# Designing a minibinder for a DUF3298 protein

The target is a DUF3298 domain-containing protein from Oceanivirga salmonicida.

Target sequence: MKKILGSLIIAMTLLSCNGANNSTGSVSVDNTEAHALNNVKENVLFESKVYETYMSKDGYKTIFVQEEILKDKAANPENKISSIITKDNKVVKTEEILTPDMEKMYTENIMNDIKNSKEGVFFEEAKVELKNSVIVLNEDKIIFVFPLETIAPRSSGMPRFVYEYNK

Starting binder: SDAARRLIEMFASFSPDNKDEMKEILKELKEEYKDNEEIVAVLEYVMEELKENPDDPDDFERIMRMLVIVIILIEESQ

A model of the two together, with the target as the first chain:
């Protein structure tokens, strides 16, 4: 089930006021680089959130969140994903969902699916690390969702890999 | 709720240096929503992550995204 939380806005805004002509008399060369290195908060123009709730047969509940963040009118929006999994009103950590053997098996399955995919769908040297994916438990399935531009070009979206979950 | 609004305002002030203030807001939320076991569970998870994690920017960003889930749960509880 998909629910839209469009009115909840989380904005990180930074107003950086360097004194005019302080260091060089030029804004574009020195101050831009130093500004980026000072952990300056991002200026957020637009942010929206969409979330989905999933339930597994074993009683795991997953809340999956997608965020779209626009920082610059000329840039592509950033997309961030996250999830939390609970069971019996307790947060479930990844190591409780996946044993080391399961991590190896699913990583191999994902790599094989990438190798068997059409040319251009994934980056040629895509590196699959499950820690960089978001896990969803739905019915008897486990779903690994990778953020935009991590293992595939933006035109491929956020790749999803669905497997049987036998725990 | 006023505590959820305060948490959102805290995002705007940025900095891992706000962890102590963030922990206090989370304690207030935990007490306010103590009868909601799911909200309490997620709040306890976030508080533990704040306690254990260094000031690594990636860990901080992950924790901030978990706070979005807390806000969602609070909004749904109304």
């Amino acid at each position: 089930m998909k629910k839209i939380l469009g009115s909840l806005i989380i904005a990180m805004t930074l107003l950086s006021c360097n004194g005019a002509n302080n260091s060089t008399g030029s804004v574009s060369v020195d101050n831009t680089e130093a500004h980026a290195l000072n952990n300056v908060k991002e200026n957020v123009l637009f942010e929206s959130k969409v979330y989905e709730t999933y339930m597994s047969k074993d009683g795991y509940k997953t809340i999956f969140v997608q965020e779209e963040i626009l920082k610059d009118k000329a840039a592509n929006p950033e997309n961030k994903i996250s999830s939390i999994i609970t069971k019996d009103n307790k947060v479930v950590k990844t190591e409780e969902i996946l044993t080391p053997d399961m991590e190896k098996m699913y990583t191999e399955n994902i790599m094989n699916d990438i190798k068997n995919s059409k040319e251009g769908v994934f980056f040629e040297e895509a590196k699959v690390e499950l820690k960089n994916s978001v896990i969803v438990l739905n019915e008897d399935k486990i779903i690994f969702v990778f953020p935009l531009e991590t293992i595939a070009p933006r035109s491929s979206g956020m790749p999803r890999f669905v497997y049987e979950y036998n725990k | 709720s006023d505590a959820a609004r305060r948490l959102i305002e805290m995002f705007a002030s940025f900095s891992p240096d706000n962890k102590d203030e963030m922990k206090e807001i989370l304690k207030e939320l935990k007490e306010e929503y103590k009868d909601n076991e799911e909200i309490v569970a997620v709040l306890e998870y976030v508080m533990e992550e704040l306690k254990e994690n260094p000031d690594d920017p990636d860990d901080f960003e992950r924790i901030m995204r978990m706070l979005v889930i807390v806000i969602i749960l609070i909004e749904e509880s109304q």

Every structure and effect described here comes from computer prediction, and none has been confirmed by experiment.

## Where helices 3 and 4 meet the target's strands

The first design makes the replacement V68R in the binder's helix 4. Val68 has no dependable contacts, since the starting binder cannot be placed on the target with confidence. Predicted affinity rises, and this becomes the current lead. Arg68 forms a salt bridge with the target's Glu67, which probably helps anchor the helix despite the like charge of nearby target Lys49.

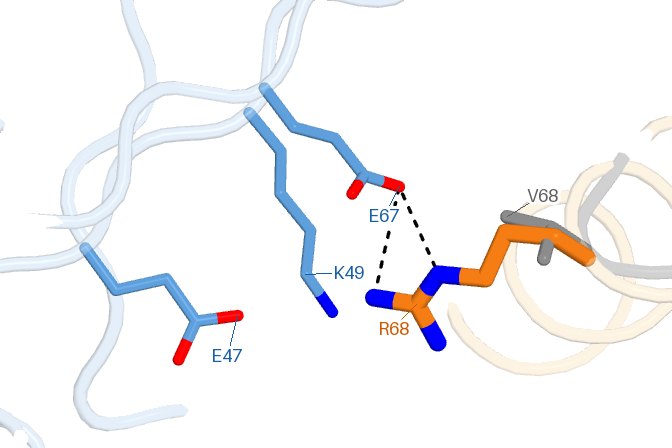
V68R near target Glu47, Lys49 and Glu67, with the old side chain gray, the new one orange and target residues blue. The close-ups each come from a single predicted structure, whose polar contacts are dashed; the text counts only contacts that most of the models share.

E38R+R68K changes that arginine along with Glu38 in helix 3, which hydrogen-bonds to the target's Tyr51 and rests against its Ile63. Predicted affinity falls sharply. The binder no longer has a reliable placement. Reversing the charge at 38 or shortening the reach at 68 could each be responsible.

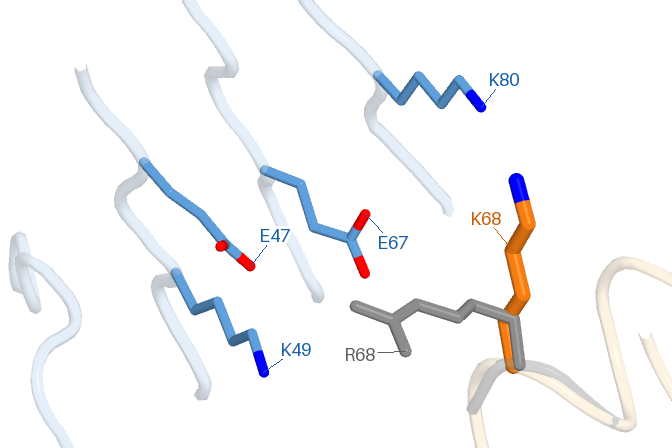
R68K laid onto the earlier pose, near target Lys49, Glu67 and Lys80.

A41S+L73M alters both helices. Ala41 touches the target's Asn89, while Leu73 lies against its Tyr51 and Ile63. The pair is predicted to improve binding and is carried forward. The binder shifts: Ser41 meets target Lys90 and hydrogen-bonds to the backbone of target Val91, while Met73 keeps only Ile63. Glu38 moves over to the target's Thr86 and Asn89, and the binder's Glu49 loses a salt bridge to target Lys93. The serine's hydrogen bond may favor this seating, though neither replacement is tested alone.

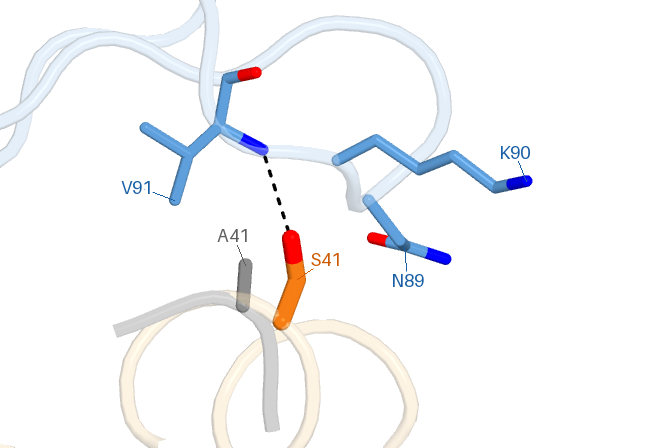
A41S beside target Asn89, Lys90 and Val91.

I72A trims a helix 4 side chain that presses on the target's Lys49, Tyr51 and Val65. Predicted affinity rises substantially, making this the current lead. Ala72 still touches Tyr51 and Val65, and contacts appear farther along the helix: binder Asp58 pairs with target Lys131, binder Arg65 makes a backbone hydrogen bond with target Ser82, and Arg68 reaches target Lys80. The isoleucine was probably propping the helix away from the surface.

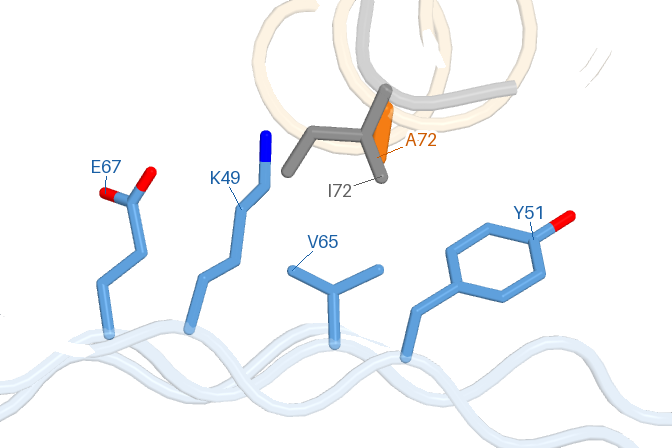
I72A among target Lys49, Tyr51, Val65 and Glu67.

Back on helix 3, S41Q lengthens the serine that touches target Lys90 and bonds to the Val91 backbone. This is predicted to be severely damaging. Gln41 lies against the target's Asn89 and Lys90 without that hydrogen bond, and binder Glu38 loses its packing against target Lys61 and Thr86. Glutamine seems too long to make the same bond while keeping the helix close.

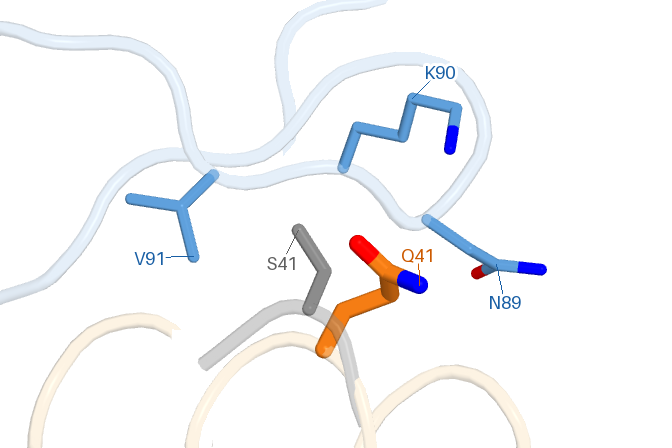
S41Q next to target Asn89, Lys90 and Val91.

## The charged and polar rim

A72S+E75T replaces the alanine facing target Tyr51 and Val65, plus a glutamate that forms a salt bridge with target Lys49. The combination is predicted to be tolerated, and the current lead stays. Ser72 keeps both neighbors, while Thr75 makes no lasting contact. A small polar residue apparently fits at 72, and the salt bridge looks dispensable in this pairing.

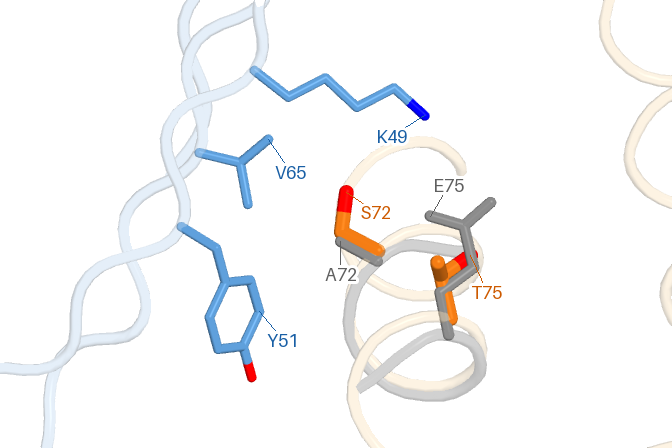
A72S+E75T with target Lys49, Tyr51 and Val65.

In Y45L+R68I, the binder gives up Tyr45, which lies on the target's Val91 and Lys93, and Arg68, which pairs with its Glu67 and touches Lys80. Predicted affinity falls. Leu45 only grazes target Ile84 and Val91, and Ile68 rests on target Val65 with no salt bridge. Losing the broad aromatic ring, the charge pair or both could explain the decline.

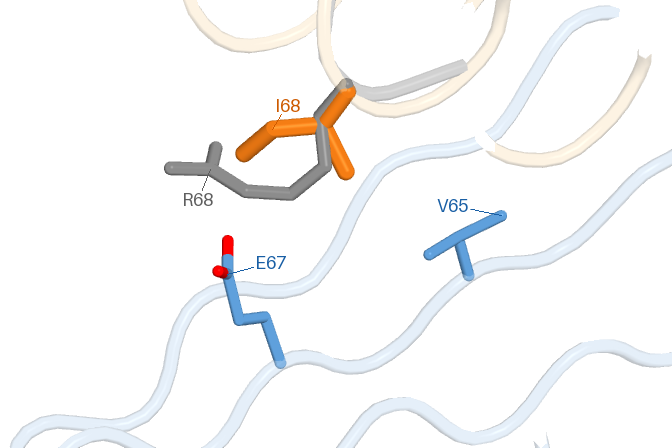
R68I near target Val65 and Glu67.

E38D shortens the binder's Glu38 by one carbon. The glutamate forms a salt bridge with target Lys61, hydrogen-bonds to Thr86 and touches Asn89. The replacement is predicted to impair binding severely. Asp38 keeps the salt bridge but lies against target Ile63, away from Thr86 and Asn89. The binder shifts, and both Ser41 and Val42 lose hold of target Val91. Charge alone seems insufficient, as glutamate's length probably lets it reach its partners without displacing helix 3.

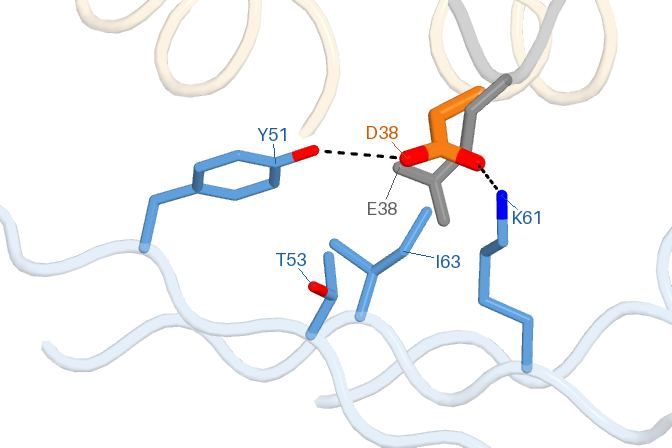
E38D among target Tyr51, Thr53, Lys61 and Ile63.

E37R+E76G removes two glutamates from the binder. Glu37 just brushes the target's Asn89, and Glu76 leans on its Tyr51. Together, the replacements are predicted to be damaging. Arg37 still only brushes Asn89, and Gly76 has no lasting contact. Glycine may weaken the helix as well as giving up the tyrosine, while arginine may be unwelcome near a lysine-rich surface.

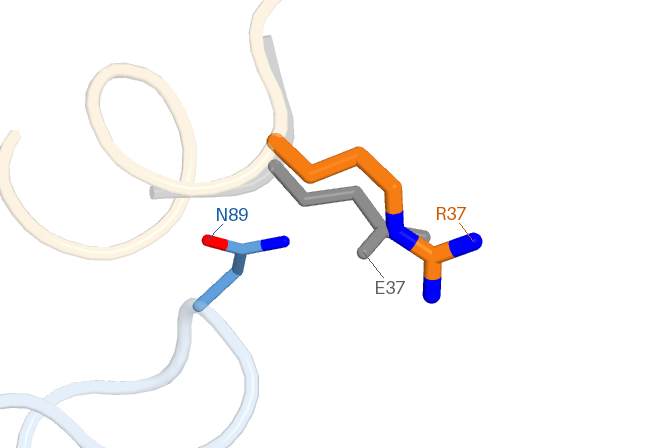
E37R beside target Asn89.

E76W puts a large aromatic ring in place of the glutamate on target Tyr51. Predicted affinity is essentially unchanged, so the current lead keeps Glu76. Trp76 retains Tyr51 and also reaches the target's Lys2 and His35. These contacts at the edge of the site apparently add little.

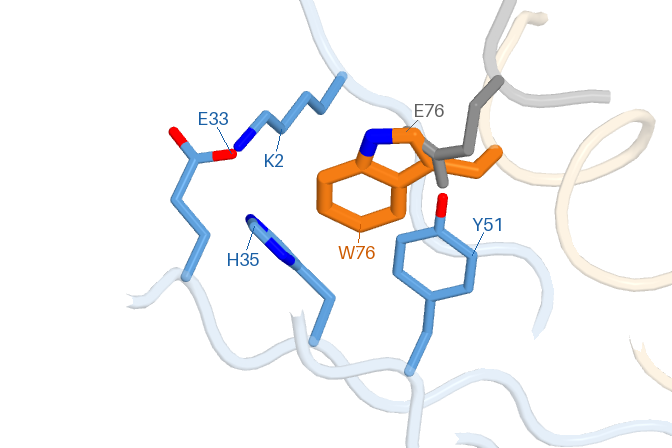
E76W with target Lys2, Glu33, His35 and Tyr51.

## Helix 4 and the binder's outer surface

N18K+R65S changes Asn18, a binder loop residue with no lasting target contact, and Arg65, which rests on target Ser82 and shares a backbone hydrogen bond with it. The pair is predicted to be advantageous and becomes the current lead. Lys18 also stays clear of the target, while Ser65 keeps the backbone bond and adds a side-chain hydrogen bond to Ser82. That compact polar fit is the likelier explanation, although the loop replacement may contribute.

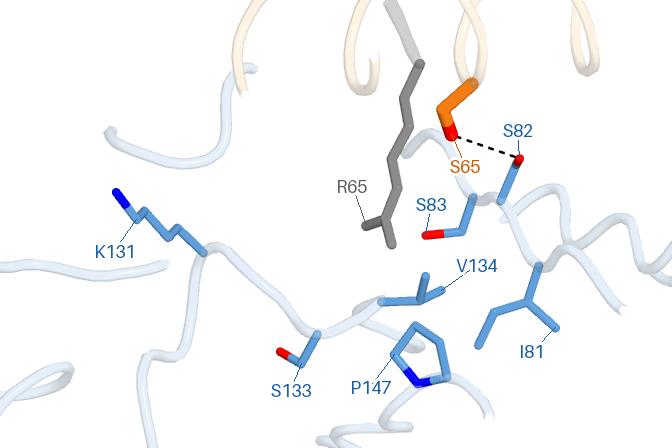
R65S near target Ile81, Ser82, Ser83 and Lys131.

D55E+I69V combines a binder loop position that has no lasting target contact with a central one: Ile69 sits on the target's Ile63, Val65, Ser82, Ser83 and Ile84. Predicted affinity holds steady, and neither replacement is kept. Glu55 stays out of contact, Val69 retains the same neighbors, and binder Met66 now touches Ile84. Valine's similar branched, nonpolar shape seems adequate for this patch.

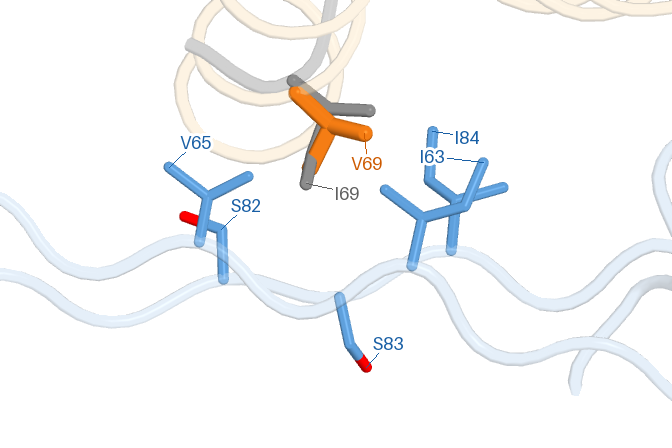
I69V over target Ile63, Val65, Ser82, Ser83 and Ile84.

A72L enlarges the alanine that faces target Tyr51 and Val65. This is predicted to impair binding. Leu72 additionally reaches target Lys49, and binder Met73 gains Tyr51. However, binder Ser65 loses its side-chain bond to target Ser82, Ile69 leaves target Ile63, and Glu75 parts from Lys49. As with the original isoleucine, bulk here appears to disturb the fit along the helix.

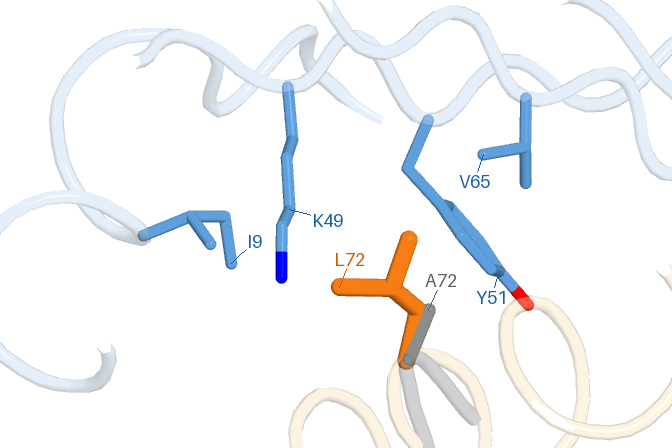
A72L among target Ile9, Lys49, Tyr51 and Val65.

A72I+E75K restores isoleucine beside target Tyr51 and Val65, and reverses the charge of the glutamate paired with target Lys49. Predicted affinity falls steeply. Ile72 touches the same residues as alanine, but Ile69 again loses target Ile63, and Lys75 merely skims target Asp30. Crowding at 72 fits the earlier results, and repulsion from Lys49 may add to the cost.

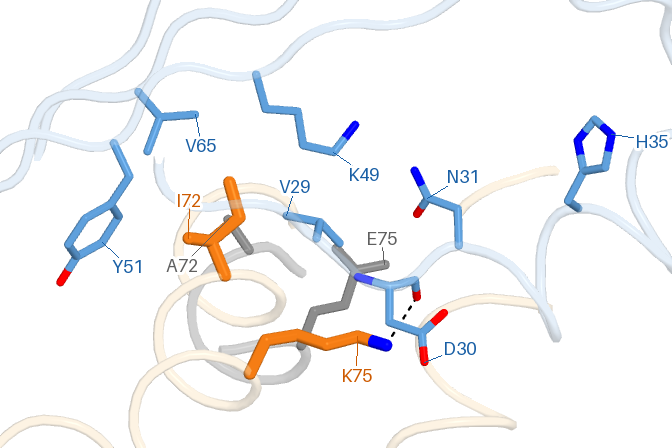
A72I+E75K with target Asp30, Lys49, Tyr51 and Val65.

E9L makes a helix 1 position hydrophobic, replacing a glutamate with no lasting target contact. It is predicted to be tolerated, and the current lead stands. Leu9 also stays clear of the target, which probably explains the lack of effect.

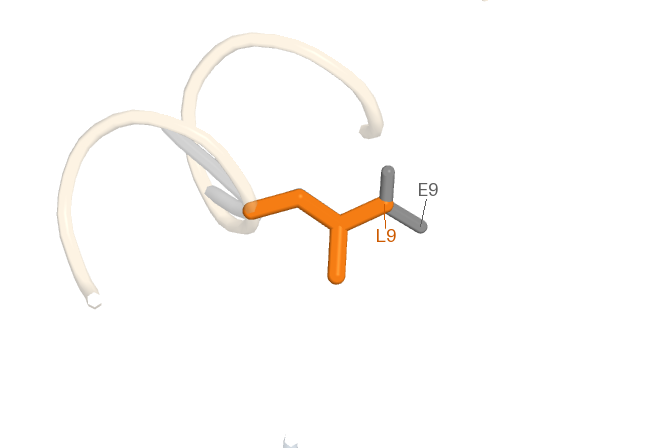
E9L, with no target residue close enough to be drawn.

E9L+I69V joins that same replacement to a shortening of Ile69, which covers the target's Ile63, Val65 and Ser82 through Ile84. Predicted affinity barely moves, so the pair is not adopted. Leu9 remains out of contact. Val69 loses target Val65 this time, while binder Met66 again picks up Ile84, perhaps compensating for the smaller side chain.

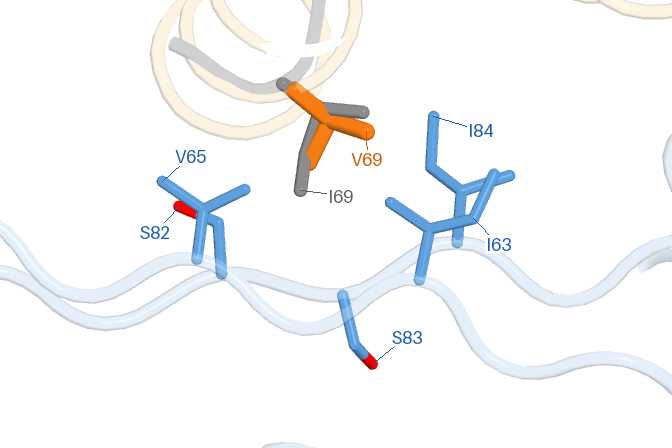
I69V beside target Ile63, Val65, Ser82, Ser83 and Ile84.

## What this target wants from a binder

The best design overall carries N18K+A41S+R65S+V68R+I72A+L73M. Its interface is modelled with confidence, and its predicted affinity is far above that of the starting binder.

Final binder: SDAARRLIEMFASFSPDKKDEMKEILKELKEEYKDNEEIVSVLEYVMEELKENPDDPDDFERIMSMLRIVIAMIEESQ

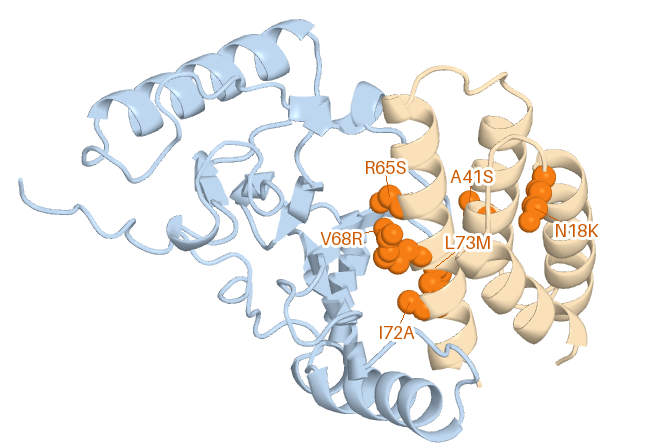
The final complex, with the target pale blue, the binder pale orange and side chains that differ from the start as orange spheres.

On helix 4, the predictions favor a small residue at 72, with alanine facing target Tyr51 and Val65. Beside it, a branched hydrophobic residue at 69, isoleucine or valine, covers the patch around target Ile63 and Ile84, with Met73 also on Ile63. Arginine at 68 pairs with target Glu67, and serine at 65 hydrogen-bonds to target Ser82.

On helix 3, they favor glutamate at 38 to span target Lys61 and Thr86, and serine at 41 to reach the backbone of target Val91. Val42 and Tyr45 supply nonpolar packing on the target's Ile84 and Val91. Around the rim, binder Glu37, Asp58, Glu61 and Glu75 meet target Lys90, Lys131, Lys80 and Lys49, respectively, though none of these pairs is shown to be essential.

The predictions argue most clearly against leucine or isoleucine at 72, aspartate at 38 and glutamine at 41. Positive charges at 37, 38 and 75, glycine at 76, leucine at 45 and substitutes for Arg68 also warrant caution, although each appears only in a combined change. Overall, the models favor side chains sized to let both helices sit close to the target over bulk that adds local contacts.